# Shaping a nanobody against a MaoC-like domain-containing protein

The surface this nanobody covers on its target, a MaoC-like domain-containing protein, consists mainly of β-strands and neighbouring loops, where nonpolar side chains lie among acidic and basic ones.

Target sequence: MSQGPAPNWIALPDAVLDTASAKVDAFARALAGGSPATFPAGHVPATYAFTVFAGAESGGRIEAIARERGAMLVHQAQAFTYHAPLERDRLYAVSLDWHANPERDDRLVLRGRVHDGDGPLLQEFTAEIVLFVNRKEPAHG

Starting nanobody: QVQLVESGGGLVQAEGSLRLSCLVSGDIFRGAILGWYRQAPGKQREFVARIEPDGDAGYADSVRGRFTISKDNSKKTLYLQMGSLQPEDTAVYYCRLLTKNSYWGQGTQVTVSS

Folding the sequences together gives this model.
């Protein structure tokens, strides 16, 4: 299967992902609608790493892109590739990038890559975000 | 103990080039995310470029195509080759080493005259 050319990623500032048990438990409770979460001991939920985009710096830059275009952000899809599990109560370095979808200019693709400091890449995730313009329809004469 | 020392800054005319170096002492170079940030007077520090442990490089939009980040694992040295420099690139440039902790250098001044 052939692949097209690599995207022109625009890098965002690096982030730290904190898997402190209290944070992971709060995330898991939000997924379960406030019910007590049931997870295997020592596990971090599969999508937890995406929370790095909720950080003020990274989230603020993505929100600024939407603001410049007069749009709201709508999360369309996400994909994760896992090489090794994240552990609880650890800090991980995360590189973040984005680009505009080359075939859909109302779409952004976000990417995060989670590293174990002196080890290999642990996981990579992408998300497609739709820029939705919410405006009043002009009156027609 | 991790220490980062930048060098290579200076005064250069617009359209000129500079190469910055960042020497890292300590045992945690190869597996870290390494990067350059800069801070102009009166502005917040901004991201410039990063290189991942596997060598994959990423750039802020403002420098893509003009700057190149690279590293030499054997010398524990991070580089930033800056070309087509403009006055708005004037800033103190800082290297950063990120693992579970963030380490910063003291910075090197780059001044681009018109």
């Amino acid at each position: 299967m052939s692949q097209g050319p690599a995207p022109n990623w625009i890098a965002l500032p690096d982030a730290v992902l904190d898997t402190a048990s209290a944070k992971v438990d709060a995330f898991a409770r939000a997924l379960a609608g406030g019910s007590p979460a049931t997870f295997p001991a020592g596990h971090v939920p599969a999508t937890y790493a995406f929370t790095v985009f909720a950080g003020a710096e990274s989230g603020g830059r993505i929100e600024a892109i939407a603001r410049e275009r007069g749009a709201m952000l709508v999360h369309q899809a996400q994909a994760f590739t896992y090489h090794a599990p994240l552990e609880r109560d650890r800090l991980y370095a995360v590189s973040l990038d984005w680009h505009a979808n080359p075939e859909r200019d109302d779409r952004l693709v976000l990417r995060g890559r989670v590293h174990d400091g002196d080890g290999p890449l642990l996981q990579e995730f992408t998300a497609e975000i739709v820029l939705f313009v919410n405006r009043k329809e002009p009156a027609h004469g | 103990q991790v220490q980062l020392v930048e060098s290579g800054g200076g005064l250069v005319q617009a359209e000129g080039s500079l190469r910055l170096s960042c020497l890292v002492s300590g045992d945690i170079f190869r597996g870290a995310i390494l990067g350059w940030y800069r801070q102009a007077p009166g502005k917040q520090r901004e991201f410039v470029a990063r290189i991942e442990p596997d060598g994959d490089a990423g750039y802020a939009d403002s420098v893509r195509g003009r700057f190149t980040i690279s590293k030499d694992n054997s010398k524990k040295t991070l580089y930033l080759q800056m070309g087509s420099l403009q006055p708005e690139d004037t800033a103190v440039y800082y290297c950063r080493l990120l693992t579970k902790n963030s380490y910063w250098g003291q910075g090197t001044q780059v001044t681009v005259s018109s």

All structures and outcomes here are computed predictions, not experimental measurements. Residues are numbered sequentially along each chain, not by an antibody scheme. Each mutant is made from, and compared with, the best design so far, called the incumbent.

## 1. I33S

Is I33S predicted to be deleterious to binding? Yes, severely. In the binder's CDR1, I33 rests against target A93, V94, S95 and H115. With serine, the nanobody cannot be placed reliably, probably because a small polar group cannot replace that packing. I33 stays.

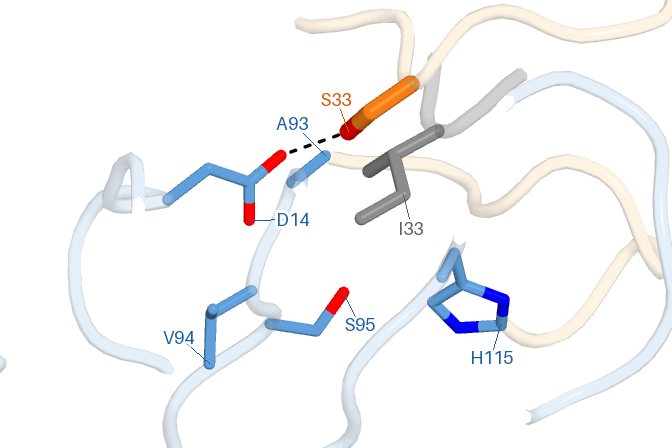
I33S is shown near target D14, A93, V94, S95 and H115, with the old side chain gray, the new one orange and target residues blue. Each close-up shows one of several predicted models, with close polar atoms joined by dashes; a bond that most other predictions lack is treated as absent in the text.

## 2. R50H

Does R50H leave predicted affinity intact? No, it drops sharply. R50, in CDR2, forms salt bridges with target D14 and D97 and hydrogen bonds to the backbone of target L12 and L96. Histidine, shorter and mostly uncharged, presumably cannot span this network, and no dependable binding mode emerges. R50 stays.

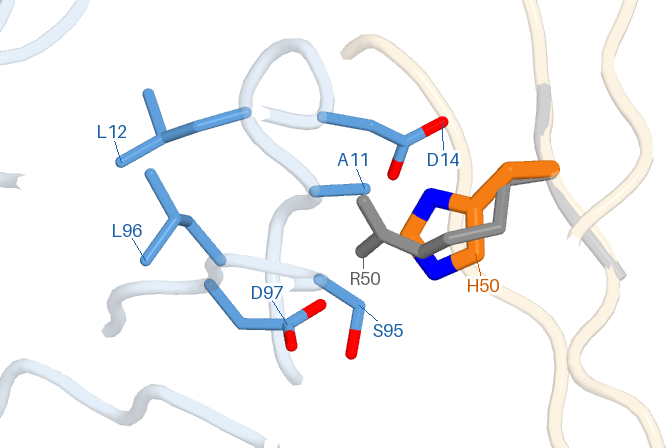
R50H is overlaid on the incumbent's pose, beside target L12, D14, L96 and D97.

## 3. D56E

Is the modelled effect of D56E on affinity enhancing, neutral or detrimental? Enhancing. In CDR2, D56 pairs with target R111 and R113, whereas E56 pairs with R111 alone. The longer side chain may meet its partner more comfortably, though the contacts do not explain the gain. This mutant becomes the incumbent.

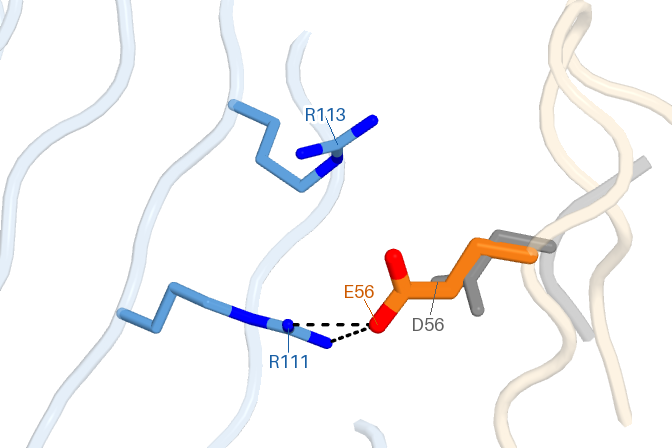
D56E is shown with target R111 and R113.

## 4. G31A

What does G31A do to predicted binding? Nothing notable. G31, in CDR1, only grazes target G117 and D118. Alanine leans on D118, and binder R50 picks up a contact with target A11, but these additions seem to count for little. G31 is kept.

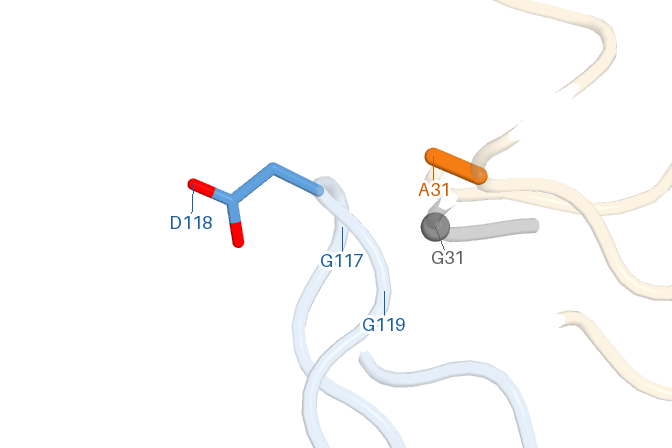
G31A appears beside target G117, D118 and G119.

## 5. G58I

Is G58I expected to harm binding? Yes, greatly. G58, in CDR2, just brushes target A11, and the mutant has no convincing placement. A bulky side chain may crowd the spot where neighbouring binder Y59 forms a backbone hydrogen bond with A11, or the binder may need glycine's flexibility. G58 stays.

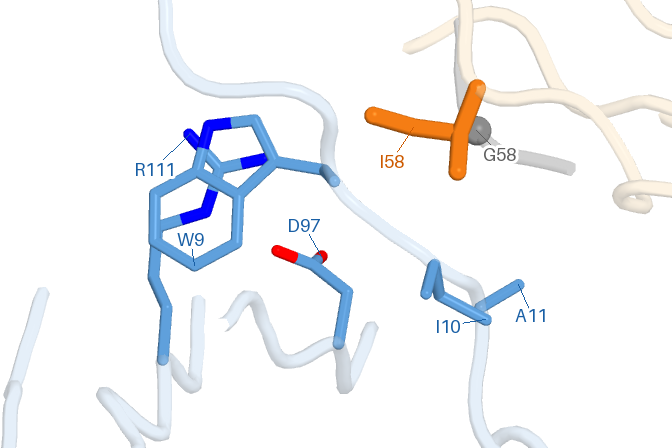
G58I is shown with target W9, I10, A11, D97 and R111.

## 6. R50K

Does computed affinity survive R50K? No, it falls steeply, and the binding mode becomes uncertain. Lysine keeps the charge that suits target D14 and D97, so charge alone appears insufficient. Arginine's broad guanidinium group is probably needed to reach both acids while also bonding to the target backbone. The mutation is dropped.

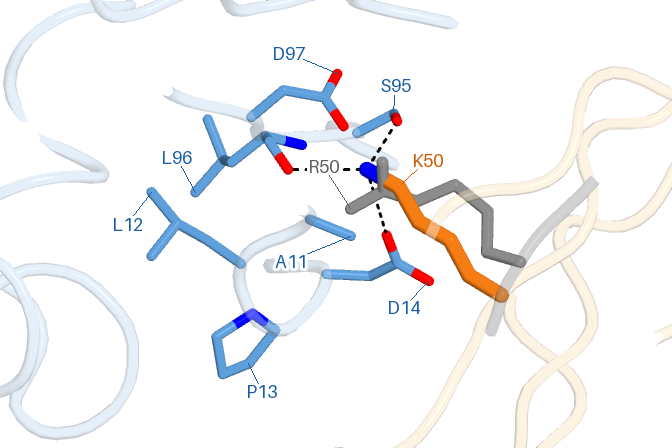
R50K appears among target L12, D14, S95, L96 and D97.

## 7. I33Y

Does I33Y count as enhancing, neutral or detrimental for predicted affinity? Detrimental. Tyrosine keeps isoleucine's partners, reaches target D14, and hydrogen bonds to the backbone of target A93, R113 and H115 and to the H115 side chain. Binder D54 and L98 also gain contacts with target H115 and V16, respectively. These gains leave the decline unexplained, although fitting the large ring may carry a cost. I33 stays.

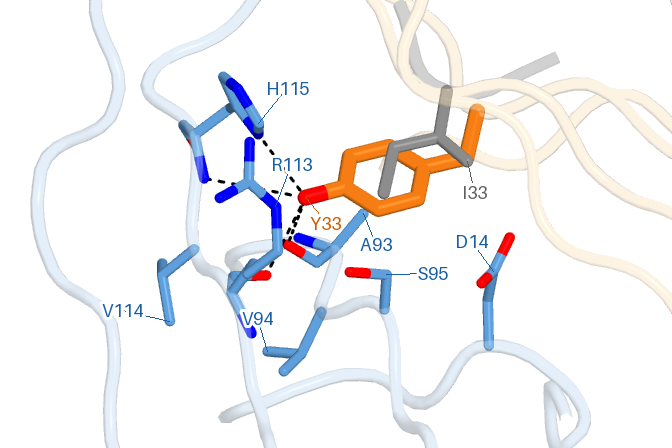
I33Y is shown with target D14, A93, S95, R113 and H115.

## 8. P53R

What does P53R do to modelled binding? Binding holds steady. The CDR2 proline lies against target H115, while arginine instead hydrogen bonds to the backbone of target D118. The exchange appears even, and P53 is kept.

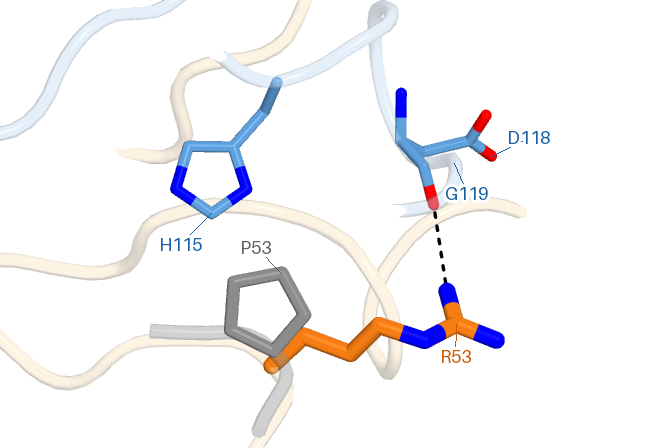
P53R appears beside target H115, D118 and G119.

## 9. T99R

Is T99R deleterious to predicted binding? No, it is neutral. This CDR3 position trades a contact with target G117 for a salt bridge with target D118. Competition from water may leave that ion pair with little net value. The incumbent stands.

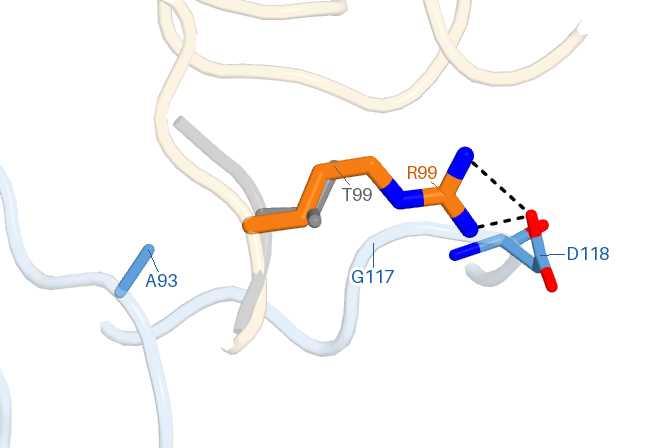
T99R is shown with target A93, G117 and D118.

## 10. E52Q

Does E52Q preserve expected affinity? No, affinity drops. E52, in CDR2, hydrogen bonds to target S95 and H115 and forms a salt bridge with target R113, although it also lies near the like-charged target D97. Glutamine hydrogen bonds to S95, R113 and H115, but loses the salt bridge and the packing against H115. Those losses seem to outweigh any relief from repulsion, and the mutation is not kept.

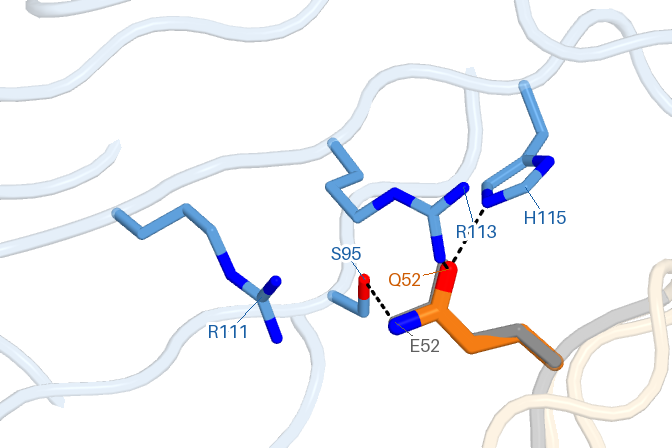
E52Q appears with target S95, R111, R113 and H115.

## 11. R50L

Is R50L predicted to be enhancing, neutral or detrimental for affinity? Strongly detrimental. Leucine can supply neither arginine's salt bridges to target D14 and D97 nor its hydrogen bonds to the target backbone, which likely explains why no trustworthy complex emerges. R50 stays.

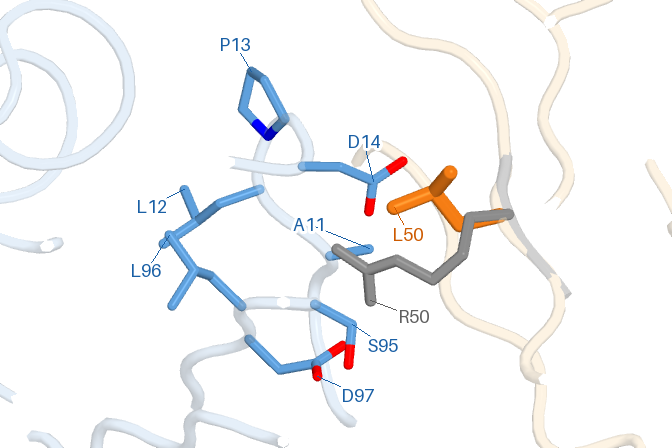
R50L is overlaid on the incumbent's pose, near target L12, D14, L96 and D97.

## 12. E52L

What does E52L do to computed binding? It strengthens binding. Leucine gives up glutamate's polar bonds and simply rests on target H115. Binder I33 gains a contact with target D14, while binder D54 loses its salt bridge to target R113 and binder R50 now lies near that same positive charge.

Removing the acid near target D97 cannot be the whole reason, since glutamine does that too. More plausibly, a nonpolar group covers H115 without the cost of stripping water from a polar side chain. This mutant, carrying D56E and E52L, becomes the incumbent.

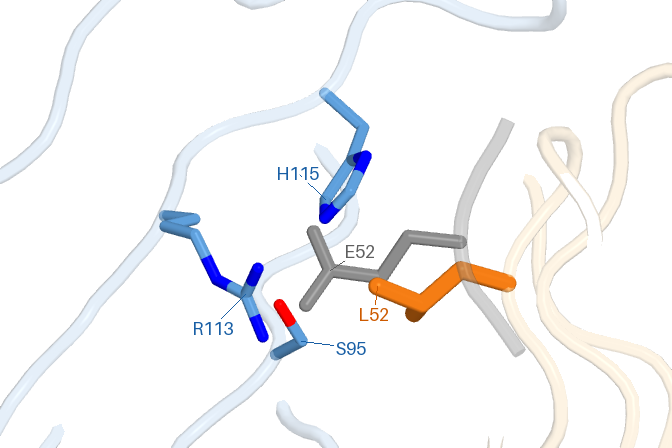
E52L is shown with target S95, R113 and H115.

## 13. K100Y

Does K100Y harm modelled binding? No, it is neutral. Lysine and tyrosine at this CDR3 position both lie against target L91, suggesting that the contact needs some hydrocarbon surface but no charge. K100 is kept.

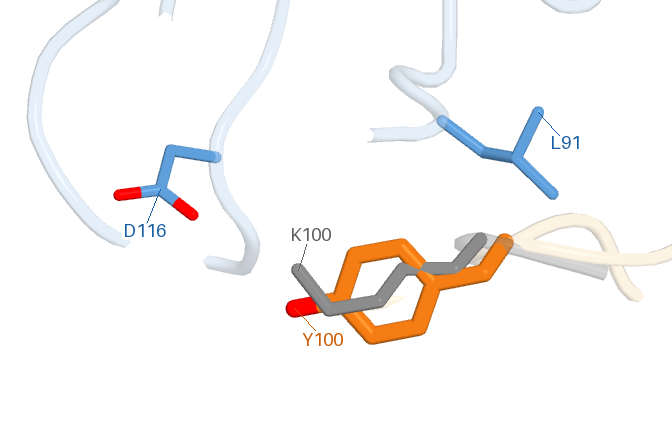
K100Y appears beside target L91 and D116.

## 14. I33Y alongside L52

Does I33Y leave predicted affinity intact now that the binder carries L52? No, it falls a long way. Tyrosine covers isoleucine's partners plus target V94, and hydrogen bonds to target A93 and H115. Binder L52 gains a contact with target S95, but binder Y37 loses its hydrogen bond to the backbone of target D14. The ring may be making its own contacts at the expense of the surrounding fit. I33 stays.

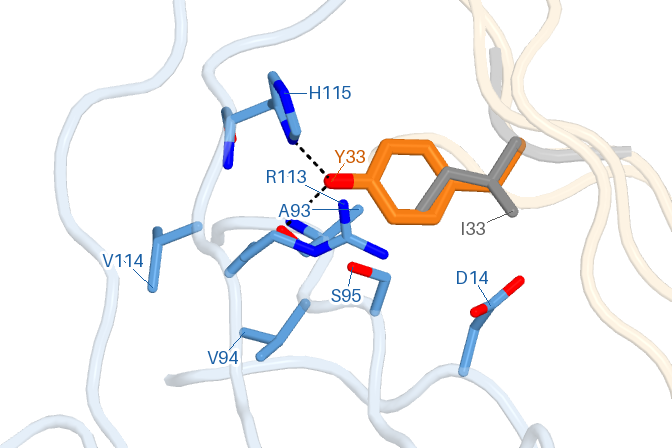
I33Y is shown among target D14, A93, V94, S95 and H115.

## 15. A57P

Is the computed effect of A57P on affinity enhancing, neutral or detrimental? Neutral. Neither residue makes a lasting contact with the target, and CDR2 apparently accommodates proline's stiffer backbone. The incumbent stands.

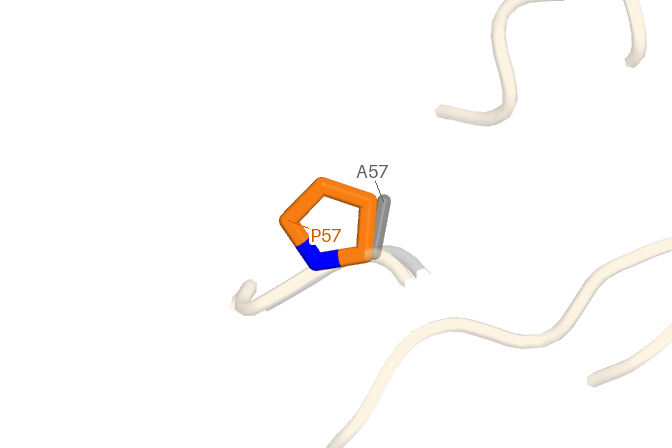
A57P is shown with no target residue close enough to draw.

## 16. L52I

What does L52I do to expected binding? Very little. Isoleucine sits against target H115 as leucine does, consistent with a site that suits an aliphatic side chain with either branching pattern. L52 is kept.

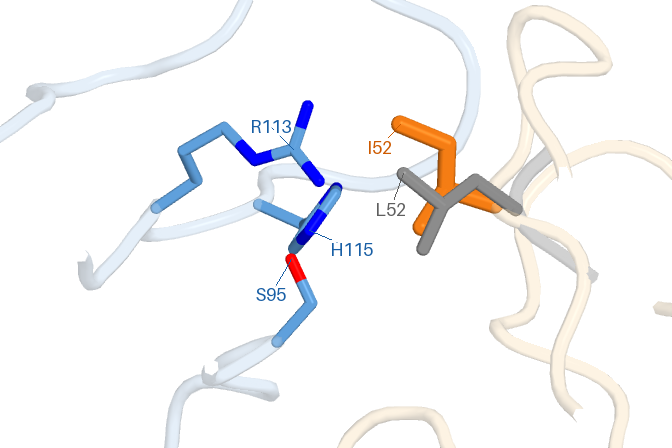
L52I appears with target S95, R113 and H115.

## 17. G31E

Is G31E predicted to be deleterious to binding? No, it makes little difference. Glutamate settles against target G117 and D118, which glycine only skims, while binder I33 loses touch with target S95. As with alanine, more contact with this loop brings no evident benefit. G31 stays.

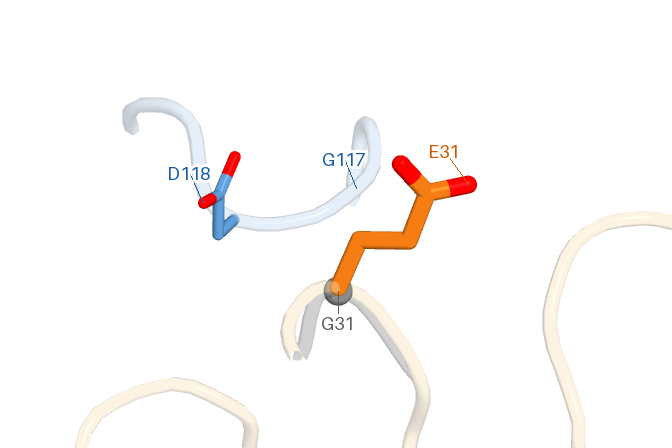
G31E is shown beside target G117 and D118.

## 18. E56K

Does modelled affinity hold up after E56K? No, it drops sharply. In the incumbent, E56 forms salt bridges with both target R111 and R113. The mutant docks differently, with K56 pairing with target D116 and lying near the like-charged target R90. Repulsion from R111 and R113 probably disfavors the original arrangement, and the mutation is dropped.

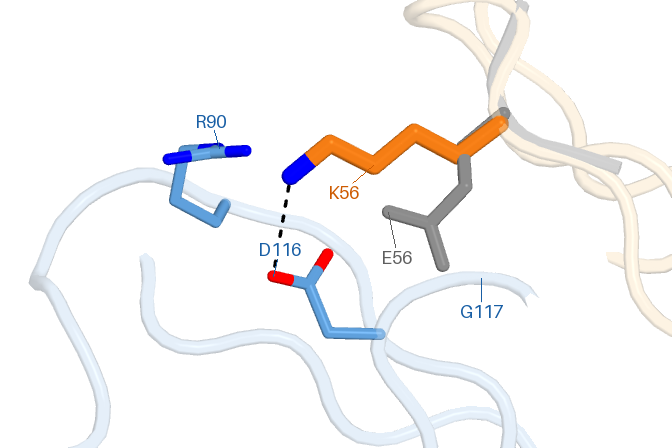
E56K is shown near target R90, D116 and G117, with the incumbent overlaid on the mutant's pose.

## What this target wants from a binder

The best design overall carries E52L and D56E. It is predicted to bind far better than the starting nanobody, with moderate confidence in the modelled interface.

Final nanobody: QVQLVESGGGLVQAEGSLRLSCLVSGDIFRGAILGWYRQAPGKQREFVARILPDGEAGYADSVRGRFTISKDNSKKTLYLQMGSLQPEDTAVYYCRLLTKNSYWGQGTQVTVSS

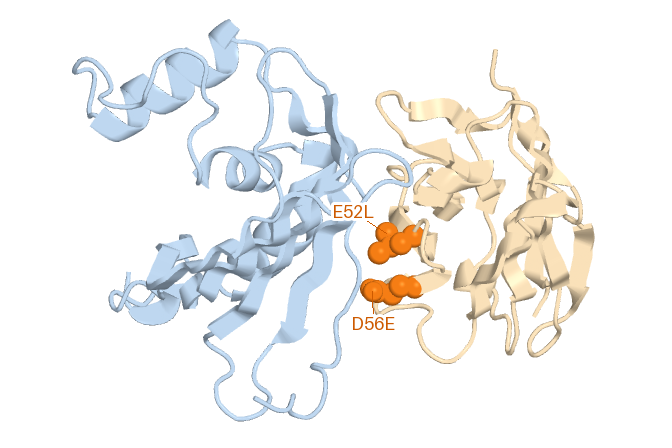
The final complex has the target in pale blue and the binder in pale orange, with the E52L and D56E side chains as orange spheres.

The predictions favor arginine at binder position 50, linking target D14 and D97 with the nearby backbone, and isoleucine at 33, against target A93, S95 and H115. They also favor leucine or isoleucine at 52, on target H115, and an acid at 56, preferably glutamate, facing target R111 and R113. Binder Y37, F47, Y59, D61, R96 and L98 line the target stretch from I10 to D14, though no mutant tests their importance.

The changes to avoid, according to the predictions, are replacing binder R50, even with lysine, or putting serine or tyrosine at 33, glutamine at 52, a positive charge at 56, or a bulky residue like isoleucine in place of G58. Binder positions 31, 53, 57, 99 and 100 tolerate the mutations tried without benefiting. On this surface, the predictions appear to reward well-matched size and chemistry more than added contacts.